Stepwise redesign of a minibinder against a Streptococcus suis relaxase-domain protein

The target is a relaxase/mobilization nuclease domain-containing protein from Streptococcus suis, and the sequence used may be only one domain of it. Relaxases nick and process DNA when mobile plasmids are transferred between bacteria.

Target sequence: NKQGAYSWKSELKEYVEQALTSSVRSSEDFIANLQALGVQVKHRTRQGEPIYLYEFVGQDGKTHKAKDYKLGGTAYERQHLLEKIQEVVRSTS

The binder is a 65-residue minibinder. Its starting sequence was:

Starting design: MTKLEIIAALKGIVDAGLDANGENEEVTSPEEAKRMEARDVETEKRLNAIYAVLSQMEAEVRAAQ

This is the structural model for those sequences.
């Protein structure tokens, strides 16, 4: 691991990617996987649309919070993640 | 500025507020974290409500033109 190159947002993105396994069949499964990795998921609203707020203790020992749309653009937005889950469901049903 | 330009500018300011809300918060205790979250939730609620009003006003102005 690179010292001084640490990014808690990169760590969180990794957890989000790890939580999206082929066995995920719903947003509830995804959230449960995140919780198992130590990431709490809270439900918030932006411009009338539901969003995820993630909260976790990073490798730096600090508590970090991030709104889904601030992690890495459209790819990490709640609606995109739900669409990916549905694609997996359709392809494995 | 036109009414539509003013509304768009205000929506941009509110959206920037939503984006910044809760950013760069350092948590020092569970009690402080709870108070900070309550403040963040209330701020979010207010900004979303303002955004909704601005969106309604925008629709009304467009319909009148």
């Amino acid at each position: 691991n690179k010292q001084g190159a640490y990014s808690w947002k990169s760590e969180l993105k990794e957890y989000v990617e790890q939580a999206l396994t082929s066995s995920v069949r719903s947003s509830e499964d995804f959230i449960a996987n995140l919780q198992a990795l130590g990431v709490q998921v809270k439900h918030r609203t932006r411009q009338g649309e539901p969003i995820y707020l993630y909260e976790f203790v990073g490798q730096d020992g600090k508590t970090h919070k991030a709104k889904d749309y601030k992690l890495g653009g459209t790819a990490y937005e709640r609606q995109h993640l739900l669409e990916k889950i549905q694609e997996v469901v359709r392809s494995t049903s | 500025m036109t009414k539509l330009e003013i509304i768009a500018a205000l929506k941009g300011i509110v959206d920037a507020g939503l984006d910044a809300n809760g950013e760069n918060e350092e948590v020092t205790s569970p009690e402080e974290a709870k108070r900070m979250e309550a403040r963040d939730v209330e701020t979010e609620k207010r900004l979303n409500a303002i955004y909704a009003v601005l969106s309604q006003m925008e629709a009304e102005v467009r319909a009148a033109q």

All the structures and all the changes in binding described here were computed by structure prediction; nothing was tested in the lab.

The starting design laid two helices and the loop between them over a strongly basic face of the target. That face is built from strand residues Lys42, Arg44, Thr45, Arg46, Thr63, Lys65 and Lys67, the loop residues Gln47 and Gly48, and Tyr69 and Lys70 on a helix. On the binder's helix 1, Asp15 and Asp19 formed salt bridges with target Arg46. In the loop, Glu23 paired with target Lys70 and Glu25 with target Lys65. Along helix 2, Glu37 reached target Lys42 and Arg44, Asp40 paired with target Lys65, Glu44 held target Arg44 and the backbone of Thr45, Asn48 hydrogen-bonded to the backbone of target Thr45 and Gln47, and Tyr51 lay against target Gln47.

Each candidate below carried a single swap in the best design so far. A swap was kept only if it was predicted to improve binding; otherwise the next candidate went back to the same parent.

1. The first candidate swapped binder Asp40, on helix 2, to Gln, and was predicted to bind more weakly. Asp40 had formed a salt bridge with target Lys65. With Gln there, the model no longer settled on a reliable placement, so no new contacts can be read. Gln is polar but uncharged, so the likely cost was the charge pairing with that lysine. The starting design remained the best.

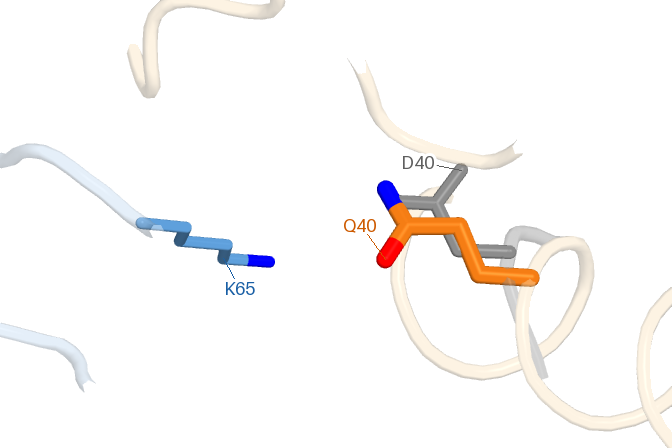
Close-up of Asp40 to Gln with target Lys65; the old side chain is gray, the new one orange and the target's residues blue. Each close-up shows one of several predicted models, with close polar atoms joined by dashes; a bond that most other predictions lack is treated as absent in the text.

2. Next came Glu44 to Ala, also on helix 2, which was predicted to impair binding severely. Glu44 had packed against target Arg44, formed a salt bridge with it, and hydrogen-bonded to the backbone of target Thr45. Ala can offer neither charge nor hydrogen bond from its side chain, which probably explains the loss, although the binder's predicted position was too uncertain to show what replaced those contacts.

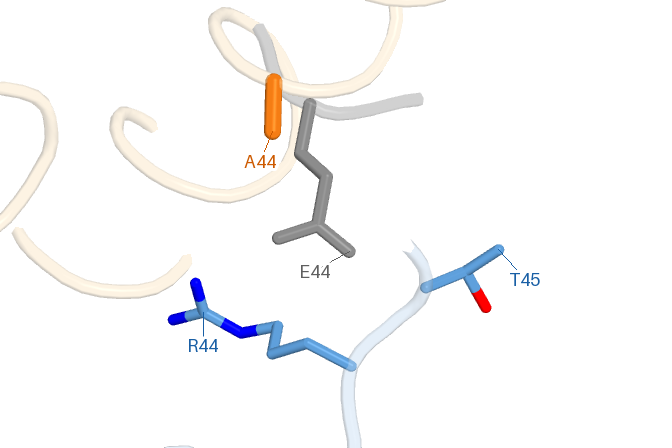
Close-up of Glu44 to Ala, with target Arg44 and Thr45.

3. The same position was then changed from Glu44 to Ile, and this candidate too was expected to be a much weaker binder than the starting design. The contacts at stake were the same: the salt bridge and packing with target Arg44, and the bond to the Thr45 backbone. Ile restores bulk but not polarity, and again no dependable arrangement emerged. Size alone, it seems, could not stand in for the acid.

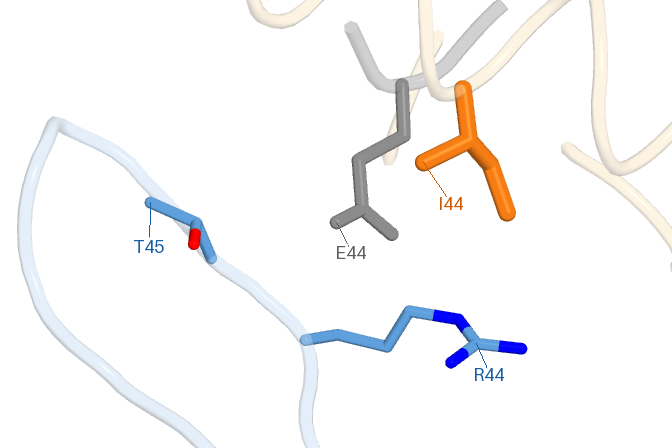
Close-up of Glu44 to Ile, with target Arg44 and Thr45.

4. Tyr51 to Trp, towards the end of helix 2, was predicted to bind far more tightly, and it became the best design so far. Both side chains packed on target Gln47, so the type of contact did not change. Trp's larger aromatic surface may cover that residue better. The gain came even though Asp19, on helix 1, lost its salt bridge with target Arg46 and its hydrogen bond to target Tyr69.

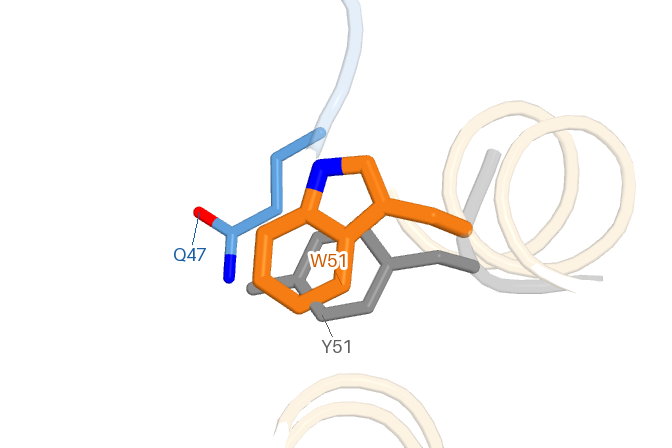
Close-up of Tyr51 to Trp, with target Gln47.

5. With Trp51 in place, Glu44 was swapped to Val, and binding was predicted to be far weaker. In this parent, Glu44 packed on target Arg44 and hydrogen-bonded to the backbone of target Thr45. Val's side chain is nonpolar and cannot make that hydrogen bond, a plausible reason for the drop. The prediction gave no trustworthy pose to examine further, and the Trp51 design stayed in front.

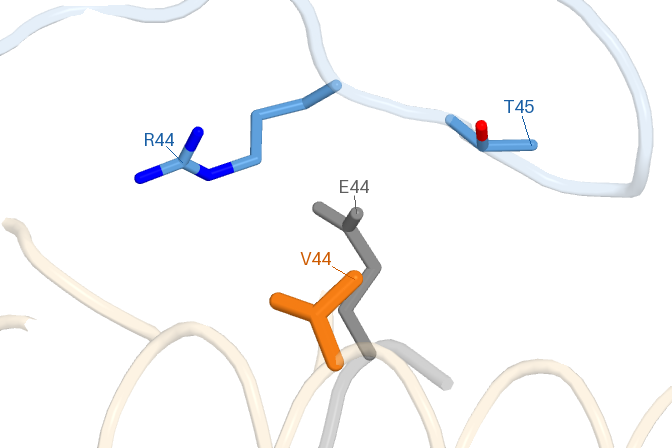
Close-up of Glu44 to Val, with target Arg44 and Thr45.

6. Asn48 to Leu, one helical turn before Trp51, was predicted to impair binding by a wide margin. Asn48 had packed on target Thr45 and used its side chain to hydrogen-bond to the backbone of target Thr45 and Gln47. Leu is of similar size but has no polar group, so those bonds could not form, which probably accounts for the result. Where the altered binder would sit was left unresolved.

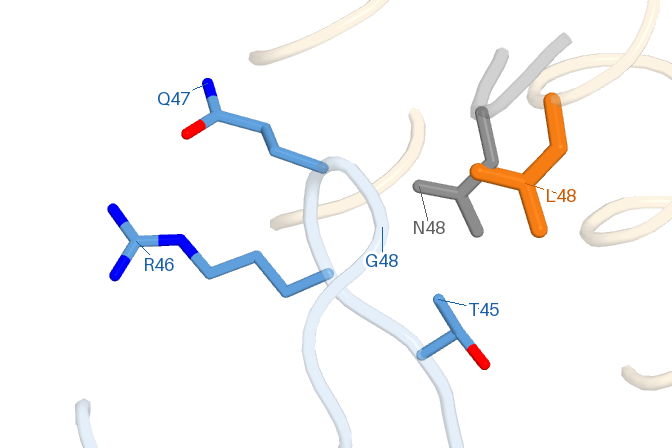
Close-up of Asn48 to Leu, with target Thr45, Arg46, Gln47 and Gly48.

7. Trp51 to Phe was expected to give a weaker binder than the Trp51 parent. Phe still packed on target Gln47, and no other contact was seen to change. The likeliest difference is size: Phe is aromatic, but offers less surface than Trp. Trp51 was therefore retained.

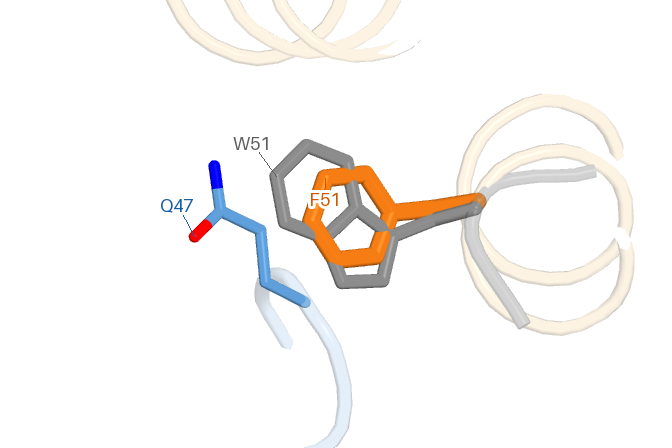
Close-up of Trp51 to Phe, with target Gln47.

8. On helix 1, Asp15 to Glu left predicted binding about the same, so it was not carried forward. Glu kept both the salt bridge with target Arg46 and the hydrogen bond to target Gln47, as might be expected of a side chain with the same charge. Nearby, Asp19 regained its salt bridge with target Arg46 and its contact with target Tyr69, while Leu18 lost a backbone hydrogen bond to Tyr69.

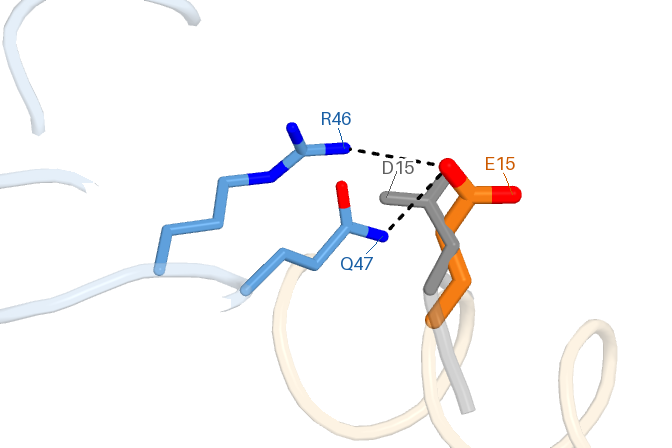
Close-up of Asp15 to Glu, with target Arg46 and Gln47.

9. Gly22 to Ala, in the loop between the helices, was predicted to bind more weakly. Gly22 had only grazed target Lys65, and Ala22 did little more, coming marginally near Lys65 and Lys67. Neighboring Glu23 even gained packing on target Lys70. The contacts do not explain the decline, and the parent design stood.

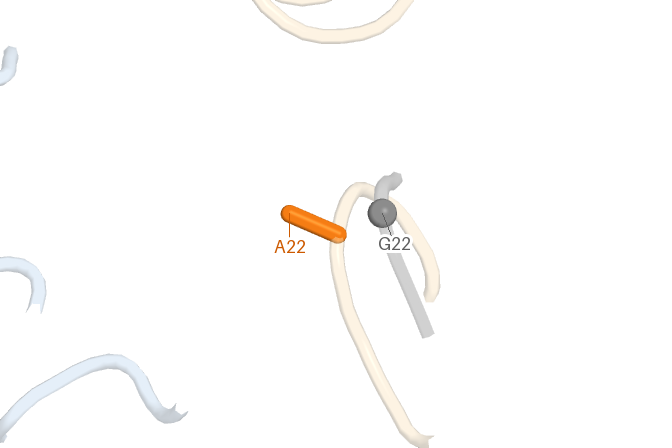
Close-up of Gly22 to Ala, where no target residue is close enough to be drawn.

10. Trp51 to Lys was predicted to weaken binding greatly. The parent's Trp packed on target Gln47; the Lys version had no placement firm enough to interpret. Lys lacks an aromatic face and brings a positive charge to a largely basic surface, so both changes could have contributed.

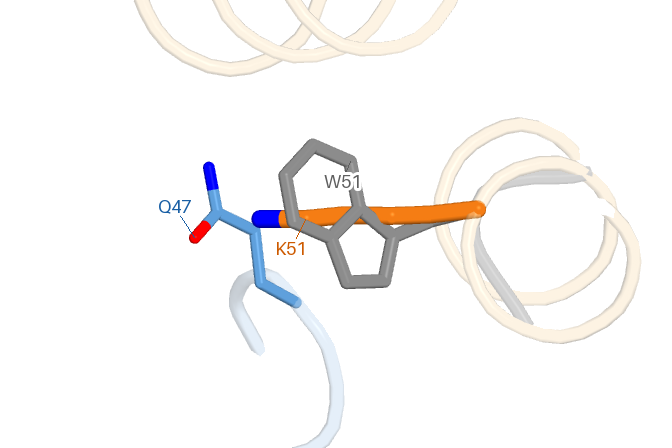
Close-up of Trp51 to Lys, with the variant laid onto the earlier design's pose and target Gln47 shown.

11. Asp19 to Ser, on helix 1, was predicted to improve binding, and it joined Trp51 in the best design so far. Asp19 had packed on target Lys70 and formed a salt bridge with it, while its backbone hydrogen-bonded to target Lys67. Ser19 kept that backbone bond, added another to Lys70, and hydrogen-bonded to Lys70 through its side chain. Elsewhere, Asp15 packed on target Gln47, Leu18 packed on target Arg46, and Asn48 gained a bond to the Gly48 backbone. The acid was evidently not essential here, though the contacts do not show which change mattered most.

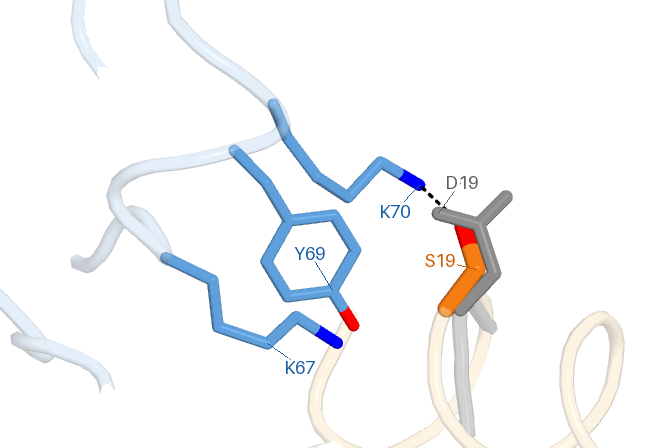
Close-up of Asp19 to Ser, with target Lys67, Tyr69 and Lys70.

12. Glu37 to Met, near the start of helix 2's contact with the target, was expected to be a far weaker binder. Glu37 had packed on target Lys42 and formed salt bridges with Lys42 and Arg44. Met37 made only glancing contact with those residues and with target Leu53, Glu55 and Lys65. Losing the negative charge beside two basic residues is the probable cause. A regained salt bridge between Glu44 and target Arg44 did not make up for it.

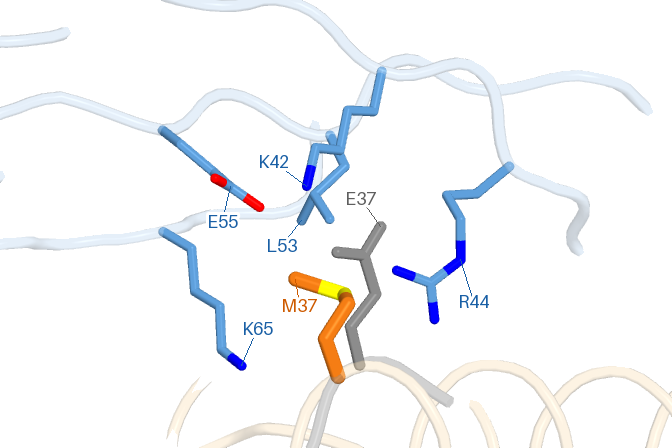
Close-up of Glu37 to Met, with target Lys42, Arg44, Leu53, Glu55 and Lys65.

13. Glu44 to Asp, a swap that kept the charge, was still predicted to impair binding badly. Asp44 formed salt bridges with target Arg44 and Lys67, but the parent's hydrogen bond to the Thr45 backbone and its packing on Arg44 and Thr45 were gone. Asp's shorter side chain may be what cost those contacts. Ser19 also lost its backbone bond to target Lys67 and its side-chain bond to Lys70, despite new salt bridges from Glu23 and Glu37.

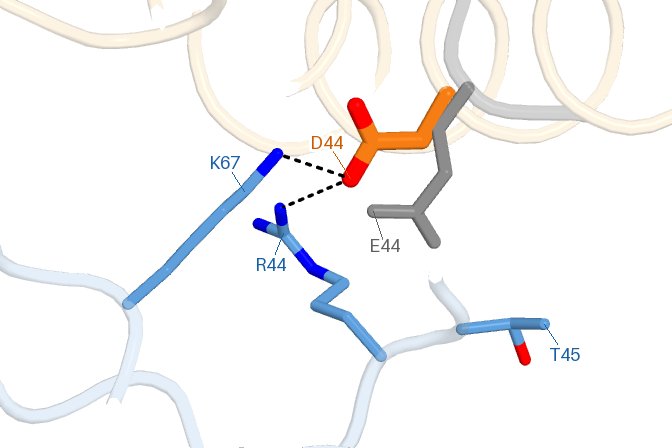
Close-up of Glu44 to Asp, with target Arg44, Thr45 and Lys67.

14. Asn48 to Leu was tried again, now with Ser19 present, and was once more predicted to bind much more weakly. In this parent, Asn48 hydrogen-bonded to the backbone of target Thr45, Gln47 and Gly48, and packed on Thr45. The nonpolar Leu could supply none of the bonds, and the model again found no convincing position for the binder. The changed background did not rescue the swap.

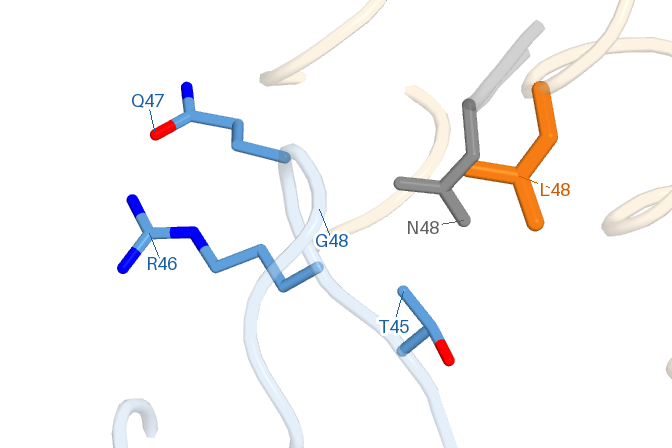
Close-up of Asn48 to Leu in the Ser19 background, with target Thr45, Arg46, Gln47 and Gly48.

15. Trp51 to Thr was predicted to be a much weaker binder. Thr51 still touched target Gln47 and even hydrogen-bonded to it. Lys11 and Leu18 made new contacts with Gln47, and Glu44 regained its salt bridge with target Arg44. Against that, Asp15 lost its bond to Gln47 and Asn48 its bond to the Gly48 backbone. The small, non-aromatic Thr probably could not replace Trp's broad surface.

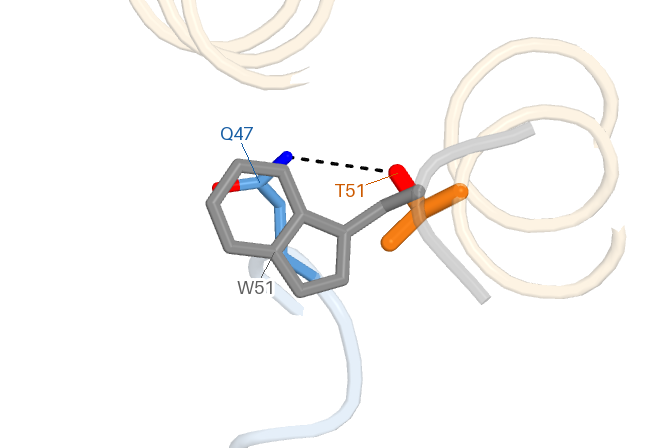
Close-up of Trp51 to Thr, with target Gln47.

16. Glu23 to Lys, in the loop, was predicted to weaken binding. Glu23 had formed a salt bridge with target Lys67 and packed on target Lys70. Lys23 instead put a positive charge close to Lys70, so repulsion in place of attraction is a reasonable explanation. Ser19's backbone bond to Lys70 was lost as well.

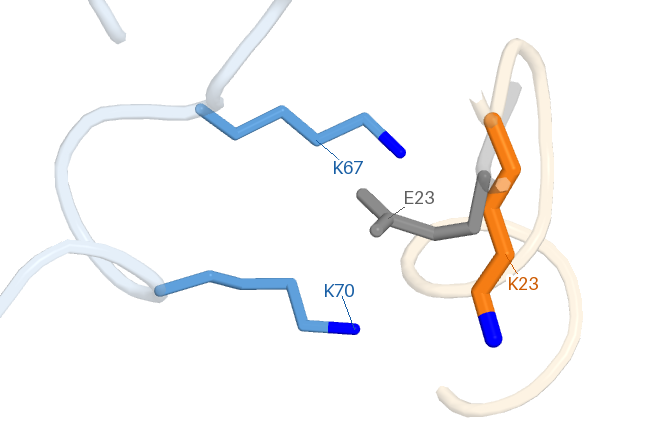
Close-up of Glu23 to Lys, with target Lys67 and Lys70.

17. Trp51 to Tyr put the original residue back, now alongside Ser19, and binding was expected to be far weaker. Tyr51 still packed on target Gln47, but Asp15 lost its packing there, Leu18 its packing on target Arg46, and Asn48 its bond to the Gly48 backbone. Tyr's smaller aromatic surface may again be the underlying difference.

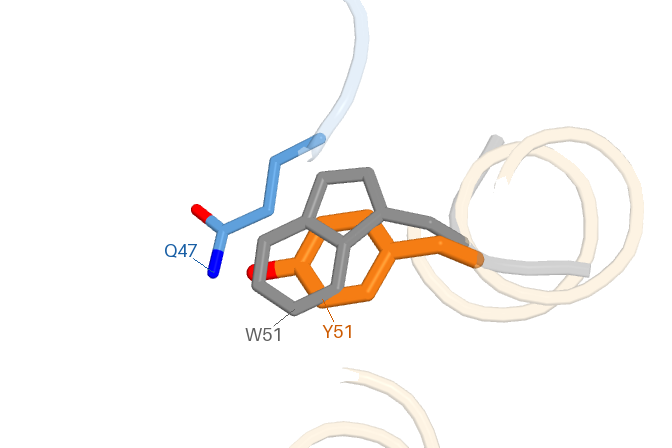
Close-up of Trp51 to Tyr, with target Gln47.

18. Glu23 to Leu was predicted to impair binding. Leu23 moved its packing to target Lys65 and gave up the salt bridge with Lys67, a likely penalty for removing the charge. Ser19 gained contacts with target Tyr69 but lost its bonds to Lys70, and Leu18 lost its backbone bond to Tyr69.

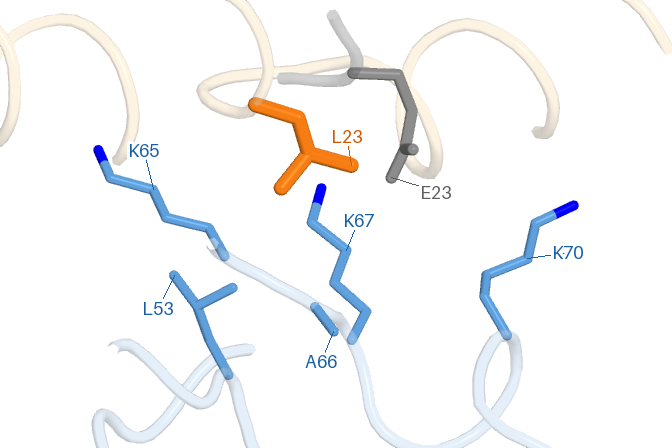
Close-up of Glu23 to Leu, with target Leu53, Lys65, Ala66, Lys67 and Lys70.

19. Ser19 to Met was predicted to bind about as well as its parent, so Ser19 stayed. Met19 kept the backbone hydrogen bonds to target Lys67 and Lys70, and exchanged the side-chain bond to Lys70 for packing on target Tyr69. The preserved backbone bonds may explain why so different a side chain was tolerated.

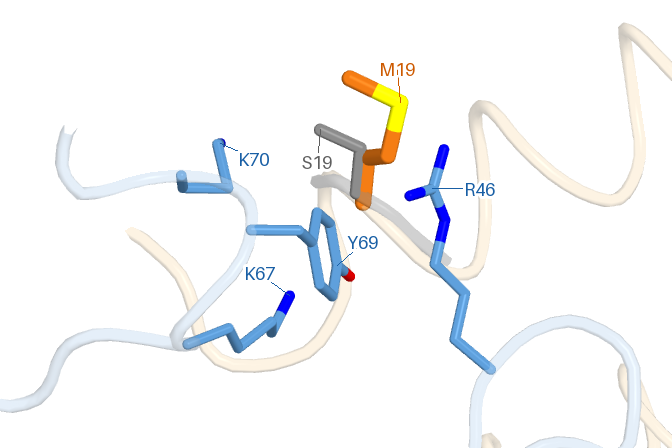
Close-up of Ser19 to Met, with target Arg46, Lys67, Tyr69 and Lys70.

The best design overall therefore carried two swaps, Tyr51 to Trp and Asp19 to Ser, and was predicted to bind far more tightly than the starting design.

Final design: MTKLEIIAALKGIVDAGLSANGENEEVTSPEEAKRMEARDVETEKRLNAIWAVLSQMEAEVRAAQ

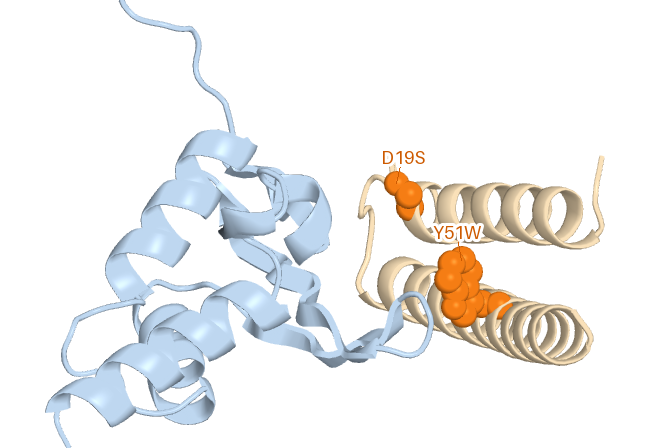
The whole final complex, with the target pale blue, the binder pale orange and the side chains that differ from the start shown as orange spheres.

For this target, the predictions favor a binder whose second helix meets the basic strands with acids and precise polar contacts. Position 37 favors Glu, beside target Lys42 and Arg44, and position 40 favors Asp, opposite Lys65; the one uncharged replacement tried at each was predicted to be weaker. Position 44 appears to need Glu specifically. Ala, Ile and Val all failed to hold up in the predictions, and Asp kept the charge but not the bond to the Thr45 backbone. Position 48 favors Asn, whose side chain bonds to the backbone of the target's Thr45 to Gly48 stretch; Leu was predicted to be much weaker in two backgrounds. Position 51 favors Trp over Tyr, Phe, Thr and Lys, which points to a broad aromatic surface over target Gln47.

The first helix and the loop looked more forgiving in places. Position 15 accepted either acid near target Arg46. At position 19, Ser was predicted to be better than Asp, and Met about equal to Ser, so the backbone bonds to target Lys67 and Lys70 may matter more than the side chain. Position 23 favors Glu among the target's lysines, and position 22 favors Gly over Ala, for reasons the contacts leave open.

What the predictions advise against is nonpolar side chains at 37, 44 and 48, added positive charge at 23 or 51, and small or non-aromatic residues at 51. They also caution against judging a swap by its new contacts alone, since several candidates gained salt bridges or hydrogen bonds and were still predicted to bind more weakly. Leu18, Asn21, Glu25 and Val41 also touch the target in the final model, but they were never varied, so their importance remains open.